An exposed phenylalanine on a strand of the target, L-serine ammonia-lyase from Enterobacterales, formed the centre of the site occupied by a 76-residue minibinder with two main helices.

Target sequence, possibly a single domain of the enzyme: MISAFDIFKIGIGPSSSHTVGPMNAGKCFIDRLAGSGDLPRTTHIKVDLYGSLSLTGKGHATDSAIMMGLAGNTPQDVNIDSIPAFIQEVAHSSRLPVAGGAHVVDFPVADSILFHTETLARHENGMCITAWNGQMPLLHKTYYSIGGGFIVEEERLWPVARRRKIGAL

Starting binder sequence: DAEYFRELLRQIAASDRRLKALLREVKGSRKLSRGERARLARMIRNNLREVATARRVARKSFAEYQARHRALFGPN

Computed backbone of the complex, before any changes:
Amino acid sequence: MISAFDIFKIGIGPSSSHTVGPMNAGKCFIDRLAGSGDLPRTTHIKVDLYGSLSLTGKGHATDSAIMMGLAGNTPQDVNIDSIPAFIQEVAHSSRLPVAGGAHVVDFPVADSILFHTETLARHENGMCITAWNGQMPLLHKTYYSIGGGFIVEEERLWPVARRRKIGAL
Amino acid sequence: DAEYFRELLRQIAASDRRLKALLREVKGSRKLSRGERARLARMIRNNLREVATARRVARKSFAEYQARHRALFGPN
Repeated sequence: MISAFDIFKIGIGPSSSHTVGPMNAGKCFIDRLAGSGDLPRTTHIKVDLYGSLSLTGKGHATDSAIMMGLAGNTPQDVNIDSIPAFIQEVAHSSRLPVAGGAHVVDFPVADSILFHTETLARHENGMCITAWNGQMPLLHKTYYSIGGGFIVEEERLWPVARRRKIGAL
Repeated sequence: DAEYFRELLRQIAASDRRLKALLREVKGSRKLSRGERARLARMIRNNLREVATARRVARKSFAEYQARHRALFGPN
């Protein structure tokens, strides 16, 4: 038996690169933050969208997808019916439950998801996610949504590191 | 990391197979209306195109990684 719900669970939607990919990036990020032990001291999270994700992201609900990923959902397990109420509550409270509710961060949406017109060097579907403790960055990751809901971390591409990055990997 | 790219490419191939199987199932379904079949088939085909793009990017990135690794450390 095939249903619309089965389609969403395997990552089928209007554009997987603008919804499924960003959700996977958010989930990947929050799992890394939790695994490093920095999650409990995280006060807020910022998301920066670039290029095509920025220019067309609102038409594809990219911002909602990233918030659901940060909340601990995957495209396969997210309760689609819960998304509107969850997003509305975040917008009202400026608080985002992350990692399945293990922690809550400050997330005034207009200040926490920023849309940039420039394109990052590696791909048109670039995004950065940064976790903070006050003014101290705890984790910063750049993700590229390369199609079909798949993401690649910037560090996994052969690095721009011939220009020597500030801070060791 | 070569294993990272190999795993990524394996996952892309699996997604391609699942989408093709789902497309066959949708096109043969007697439980879906003609309009629903057409809509779902279009969505699946759009996602197959996105998977093809992901495969191209992943293969290119892997080749660039391999070429750069050889330039730094030799063929072995």

Every structure and outcome here reflects a computed view of the interface, and none was measured in a laboratory.

That phenylalanine, target Phe150, lay against Leu8, Gln11, Ile12 and Ser15 of the binder's first helix. The second helix made hydrogen bonds around target Ser16 and Gly148, then ran past target Ile146 toward Trp158. Each candidate was made by mutating the best binder so far, called the template, and was compared with it.

The first candidate changed His69 to Glu, late in the second helix, where the histidine had no lasting target contact. The mutation was predicted to be neutral and was not kept. Glu69 only grazed target Arg162, probably too lightly for their opposite charges to matter.

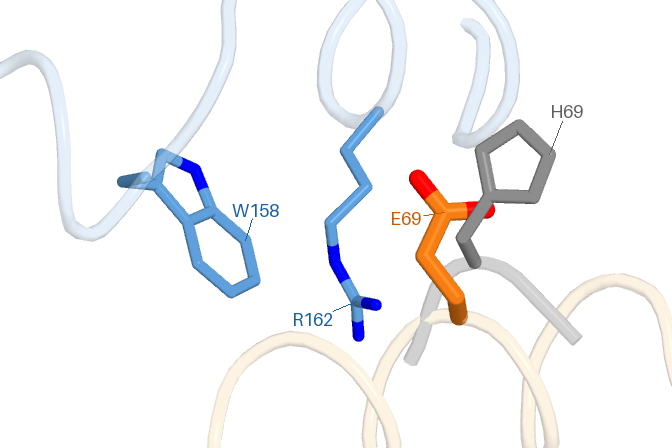
His69 to Glu near target Trp158 and Arg162, with the old side chain gray, the new one orange and target residues blue, as in all close-ups. Throughout, dashed lines are the polar contacts of just the one model drawn; the discussion ignores those that don't recur across predictions.

Leu32 to Phe was next paired with Glu50 to Leu. Leu32, in the connecting loop, had brushed target Ile2, while Glu50, in the second helix, had hydrogen-bonded to target Ser15 and the backbone of Ser17 and Gly148. The pair was predicted to be deleterious and was dropped. The binder could no longer be placed reliably. Leucine's side chain cannot form those bonds, a plausible cause, although neither mutation was tested alone.

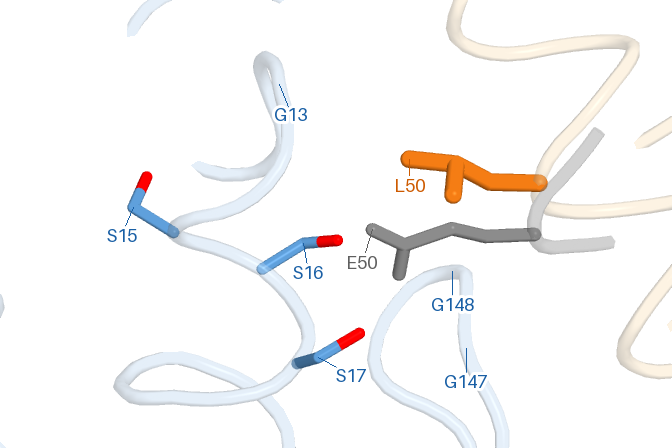
Glu50 to Leu beside target Ser15, Ser16, Ser17 and Gly148.

Glu25 to Val replaced a first-helix residue that had rested against target Ile2. Predicted to be beneficial, it entered the template. Val25 had no persistent target contact, but elsewhere binder Tyr4 gained a hydrogen bond to the backbone of target Glu153, and binder Phe5 and Val57 met target Leu157 and His123, respectively. The effect may have been indirect, since the local contacts did not explain it.

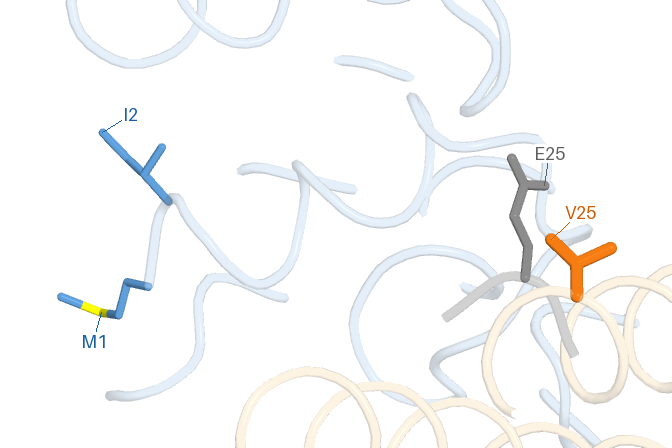
Glu25 to Val beside target Met1 and Ile2.

In the second helix, Ala58 to Ser was combined with Leu72 to Trp. The alanine had lightly touched target Ile146, and the leucine had lain against target Val160. This candidate was predicted to be strongly deleterious and was discarded. With no dependable pose, the cause remained uncertain: a hydroxyl beside a nonpolar surface or the bulk of tryptophan could have interfered.

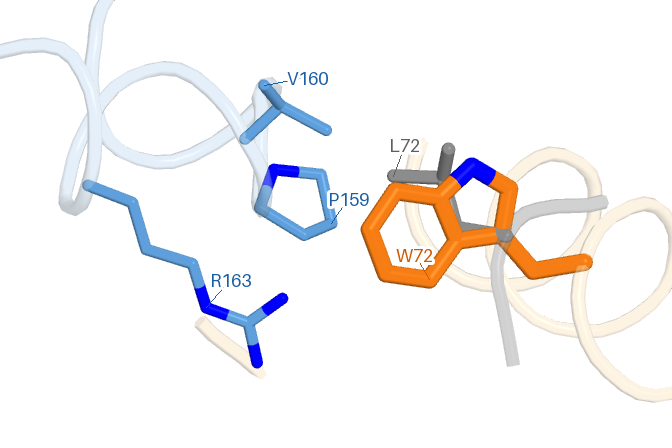
Leu72 to Trp, overlaid on the template's pose, with target Pro159, Val160 and Arg163.

Another candidate carried Arg18 to Lys in the first helix and Ser61 to Phe in the second. Arg18 had lacked a steady partner, and Ser61 had only just reached target Val152 and Leu157. The prediction was strongly beneficial, and both mutations were carried forward. Lys18 remained unengaged, whereas Phe61 nestled among target Arg122, His123, Tyr144, Val152 and Leu157. Filling this largely nonpolar pocket with an aromatic ring was the likeliest explanation, though the two mutations were not separated.

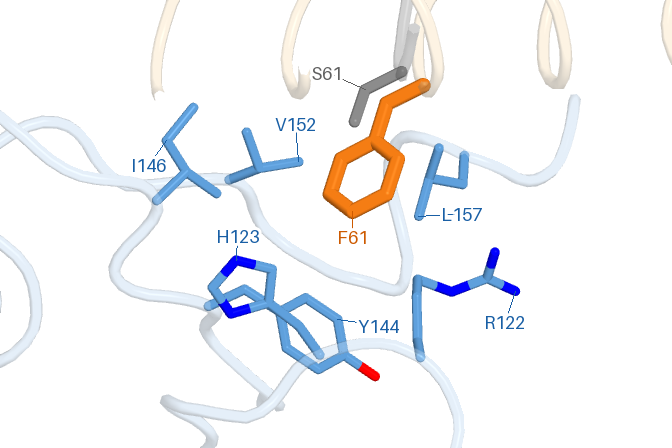
Ser61 to Phe among target Arg122, His123, Tyr144, Val152 and Leu157.

Leu19 to Phe and Phe61 to Ile then altered a first-helix residue at the edge of target Ile12 and the ring in that pocket. Together they were predicted to be strongly deleterious, so the template stood. Phe19 met target Ile10, while Ile61 retained target Val152 and Leu157 but lost Arg122, His123 and Tyr144. The shorter, branched side chain apparently could not span the pocket, although Phe19 may also have contributed.

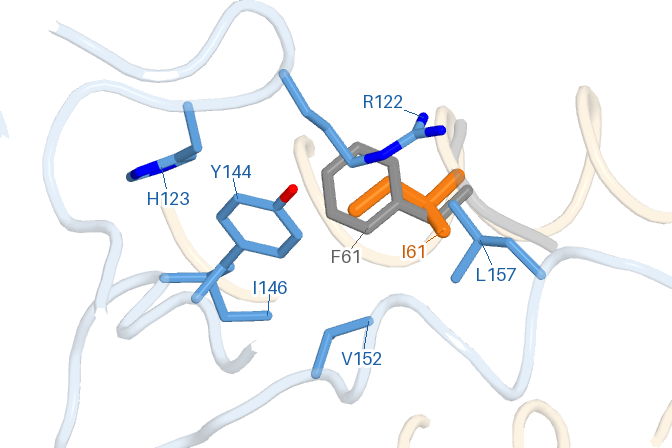
Phe61 to Ile among target Arg122, His123, Tyr144, Val152 and Leu157.

At the end of the second helix, Leu72 to Val accompanied Phe73 to Tyr. Leu72 had rested on target Pro159, and Phe73 had skimmed target Pro159 and Val160. The predicted effect was neutral, and neither was retained. Val72 contacted target Pro159 and Arg162, Tyr73 stayed peripheral, and binder Tyr65 and His69 lost their contacts with that proline. Gains and losses may have cancelled.

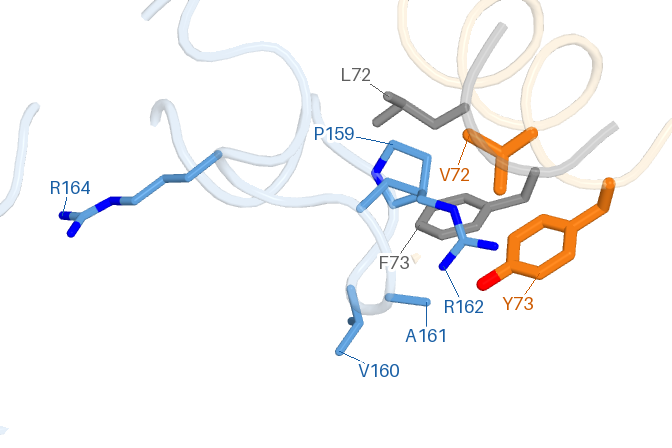
Leu72 to Val and Phe73 to Tyr near target Pro159, Val160, Ala161 and Arg162.

In the first helix, Phe5 to Tyr was tested with Leu22 to Asn. Phe5 had lain against target Arg156 and Leu157, and Leu22 against target Ile12. The candidate was predicted to be deleterious and was set aside. Tyr5 hydrogen-bonded to the backbone of target Arg156, Asn22 scarcely reached target Ile10, and the binder shifted, separating its Phe61 from target Arg122. The new bond perhaps failed to repay the lost nonpolar packing.

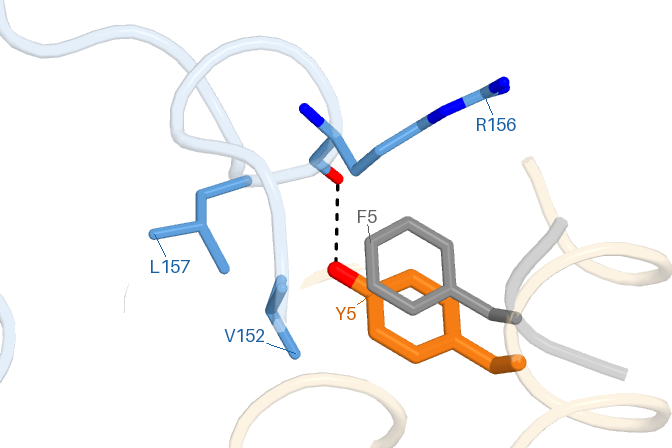
Phe5 to Tyr beside target Val152, Arg156 and Leu157.

Glu50 to Leu returned alongside Phe61 to Met. The glutamate had bonded to the backbone of target Ser17 and Gly148, and the phenylalanine had occupied the pocket at target Tyr144. A deleterious prediction left the template unchanged. Leu50 made only glancing contacts, and Met61 kept target Arg122, Val152 and Leu157 without reaching His123 or Tyr144. Either the missing hydrogen bonds or the incompletely filled pocket could have been responsible.

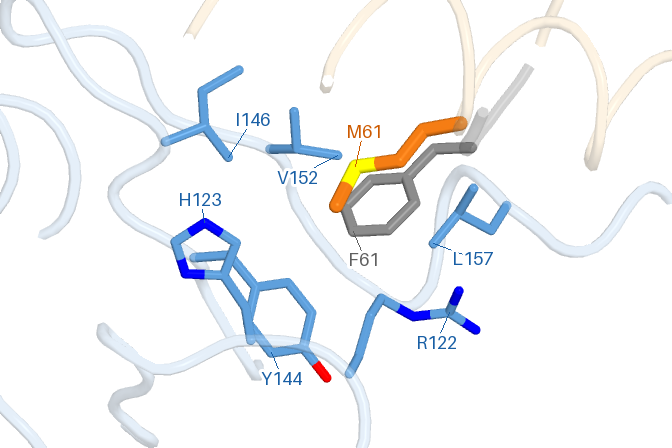
Phe61 to Met among target Arg122, His123, Tyr144, Val152 and Leu157.

Asn47 to Glu and Glu50 to Ser changed neighbouring turns of the second helix. Asn47 had touched target Ile12 and hydrogen-bonded to Ser16, while Glu50 had engaged the target backbone at Ser17 and Gly148. The pair was predicted to be beneficial and joined the template. Glu47 preserved the bond to target Ser16, Ser50 preserved the one to Gly148, and binder Val57 regained contact with target His123. Moving the carboxylate may have suited this polar patch, but the contacts did not clearly account for the gain.

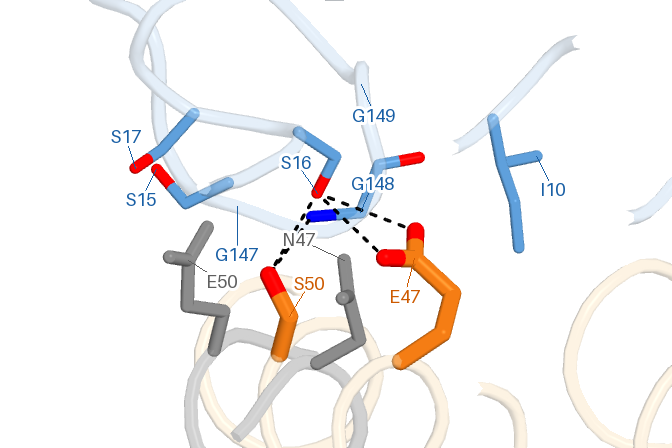
Asn47 to Glu and Glu50 to Ser near target Ser15, Ser16, Ser17 and Gly148.

The reversal Val25 to Glu came with Tyr65 to Phe in the second helix. Val25 had no regular partner, and Tyr65 had leaned on target Leu157 and Pro159. This combination was predicted to be neutral and was not adopted. Phe65 kept both contacts, and Glu25 brushed the target's N-terminus. The earlier advantage of valine may therefore have depended on the surrounding sequence.

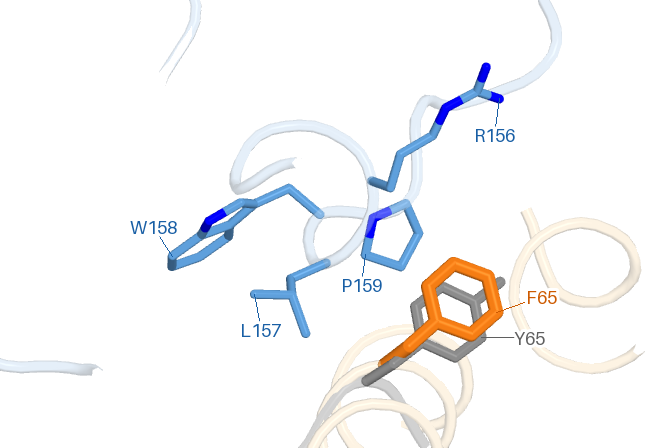
Tyr65 to Phe beside target Leu157, Trp158 and Pro159.

Leu22 to Ala shortened a first-helix side chain that now lay against target Ile2 and Ile7. The prediction was neutral, and leucine stayed. Ala22 lost both contacts, while binder Leu40 picked up target Phe5, suggesting that packing here was dispensable or readily replaced.

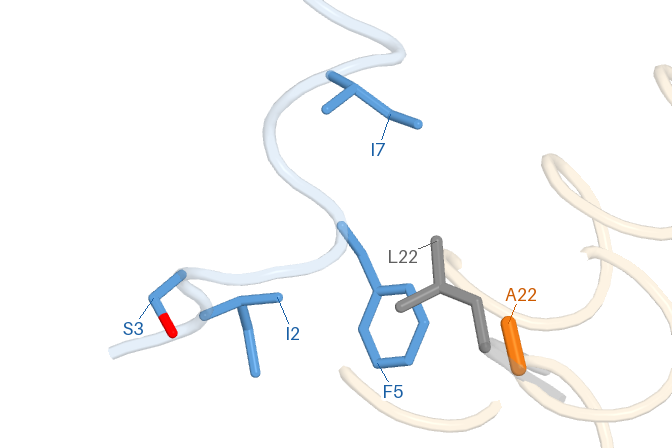
Leu22 to Ala near target Ile2, Phe5 and Ile7.

Tyr4 to Ile and Glu47 to Pro affected both helices. Tyr4 had bonded to the backbone of target Glu153 and rested on Arg156, and Glu47 had bonded to target Ser16. Predicted to be strongly deleterious, the candidate was rejected. Both bonds disappeared, leaving Ile4 against target Arg156 and Leu157 and Pro47 grazing target Ile7. The binder also moved, parting its Gln11 from target Phe150. Proline may have distorted the helix, though its effect could not be separated from the loss of tyrosine.

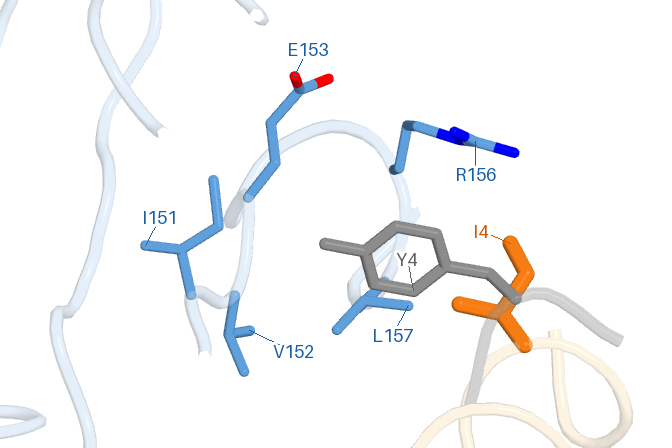
Tyr4 to Ile near target Glu153, Arg156 and Leu157.

Tyr65 to Phe was then examined alone, removing the hydroxyl from the ring beside target Leu157 and Pro159. It was predicted to be neutral, and the template kept tyrosine. Phe65 held both contacts and added target Trp158, so the hydroxyl appeared to contribute little.

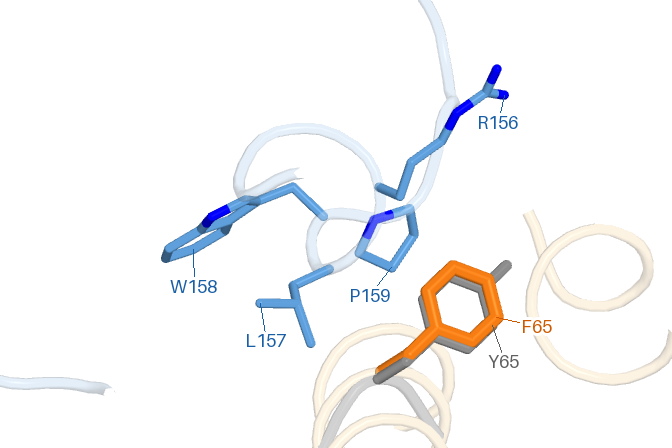
Tyr65 to Phe with target Arg156, Leu157, Trp158 and Pro159.

Leu22 to Phe was coupled with Ile44 to Val. Leu22 had contacted target Ile2 and Ile7, whereas Ile44, in the second helix, had no stable contact. The pair was neutral in the prediction and was passed over. Phe22 additionally reached target Ile10 and Ile12, and Val44 lightly touched the latter. As with alanine, side-chain size at position 22 seemed to matter little.

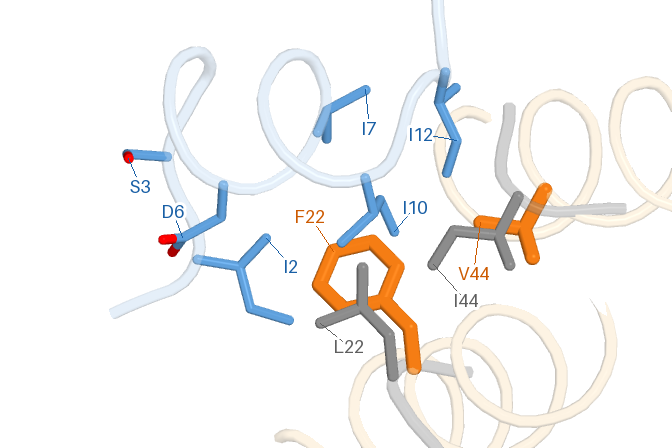
Leu22 to Phe and Ile44 to Val near target Ile2, Ile7, Ile10 and Ile12.

Met43 to Leu and Ser50 to Glu both fell in the second helix, where Met43 now lacked a consistent partner and Ser50 bonded to the backbone of target Gly148. They were predicted to be neutral and were not kept. Leu43 met target Phe8, Glu50 maintained the backbone bond, and binder Ala54 gained target Phe150. Either polar residue thus seemed adequate at position 50.

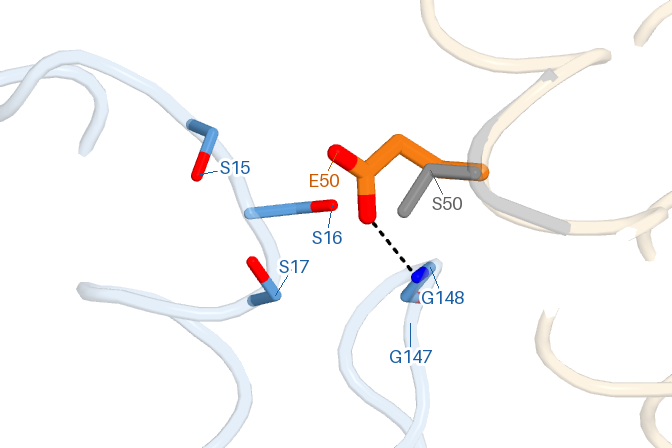
Ser50 to Glu beside target Ser16, Ser17, Gly147 and Gly148.

The best design overall carried Arg18 to Lys, Glu25 to Val, Asn47 to Glu, Glu50 to Ser and Ser61 to Phe. It was predicted to be far better than the starting binder, with a confidently modelled interface.

Final binder sequence: DAEYFRELLRQIAASDRKLKALLRVVKGSRKLSRGERARLARMIRNELRSVATARRVARKFFAEYQARHRALFGPN

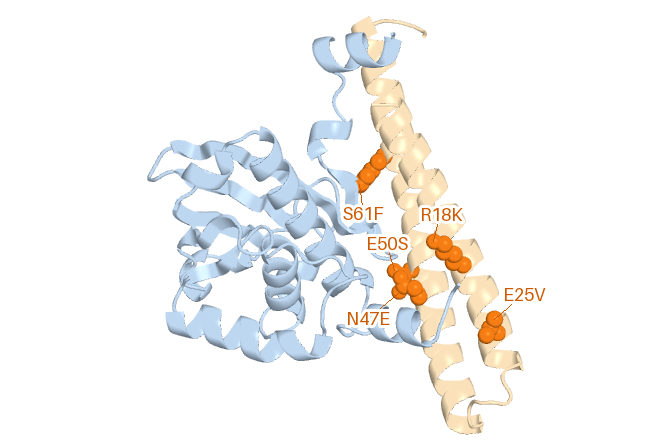
The whole final complex, with the target pale blue, the binder pale orange and side chains that differ from the start as orange spheres.

Taken together, the predictions favored phenylalanine at binder position 61, spanning the target pocket from His123 and Tyr144 to Val152 and Leu157. They also favored hydrogen-bonding side chains at the polar patch, with Glu47 facing target Ser16 and either Ser or Glu at position 50 facing the backbone of target Gly148. The best design retained Leu8, Gln11, Ile12 and Ser15 around target Phe150, and Ala54 and Val57 on target Ile146, although none of these was varied. Binder Tyr4, Phe5 and either Tyr or Phe at position 65 covered the target stretch from Glu153 to Pro159, while position 22 accepted small or large nonpolar residues.

The predictions disfavored candidates with Ile or Met at binder position 61, Leu at 50 or Pro at 47, as well as those with Ile4, Tyr5 with Asn22, or Ser58 with Trp72. All of these came from paired mutations, so the case for avoiding them was firmest at positions 50 and 61, where the pattern recurred.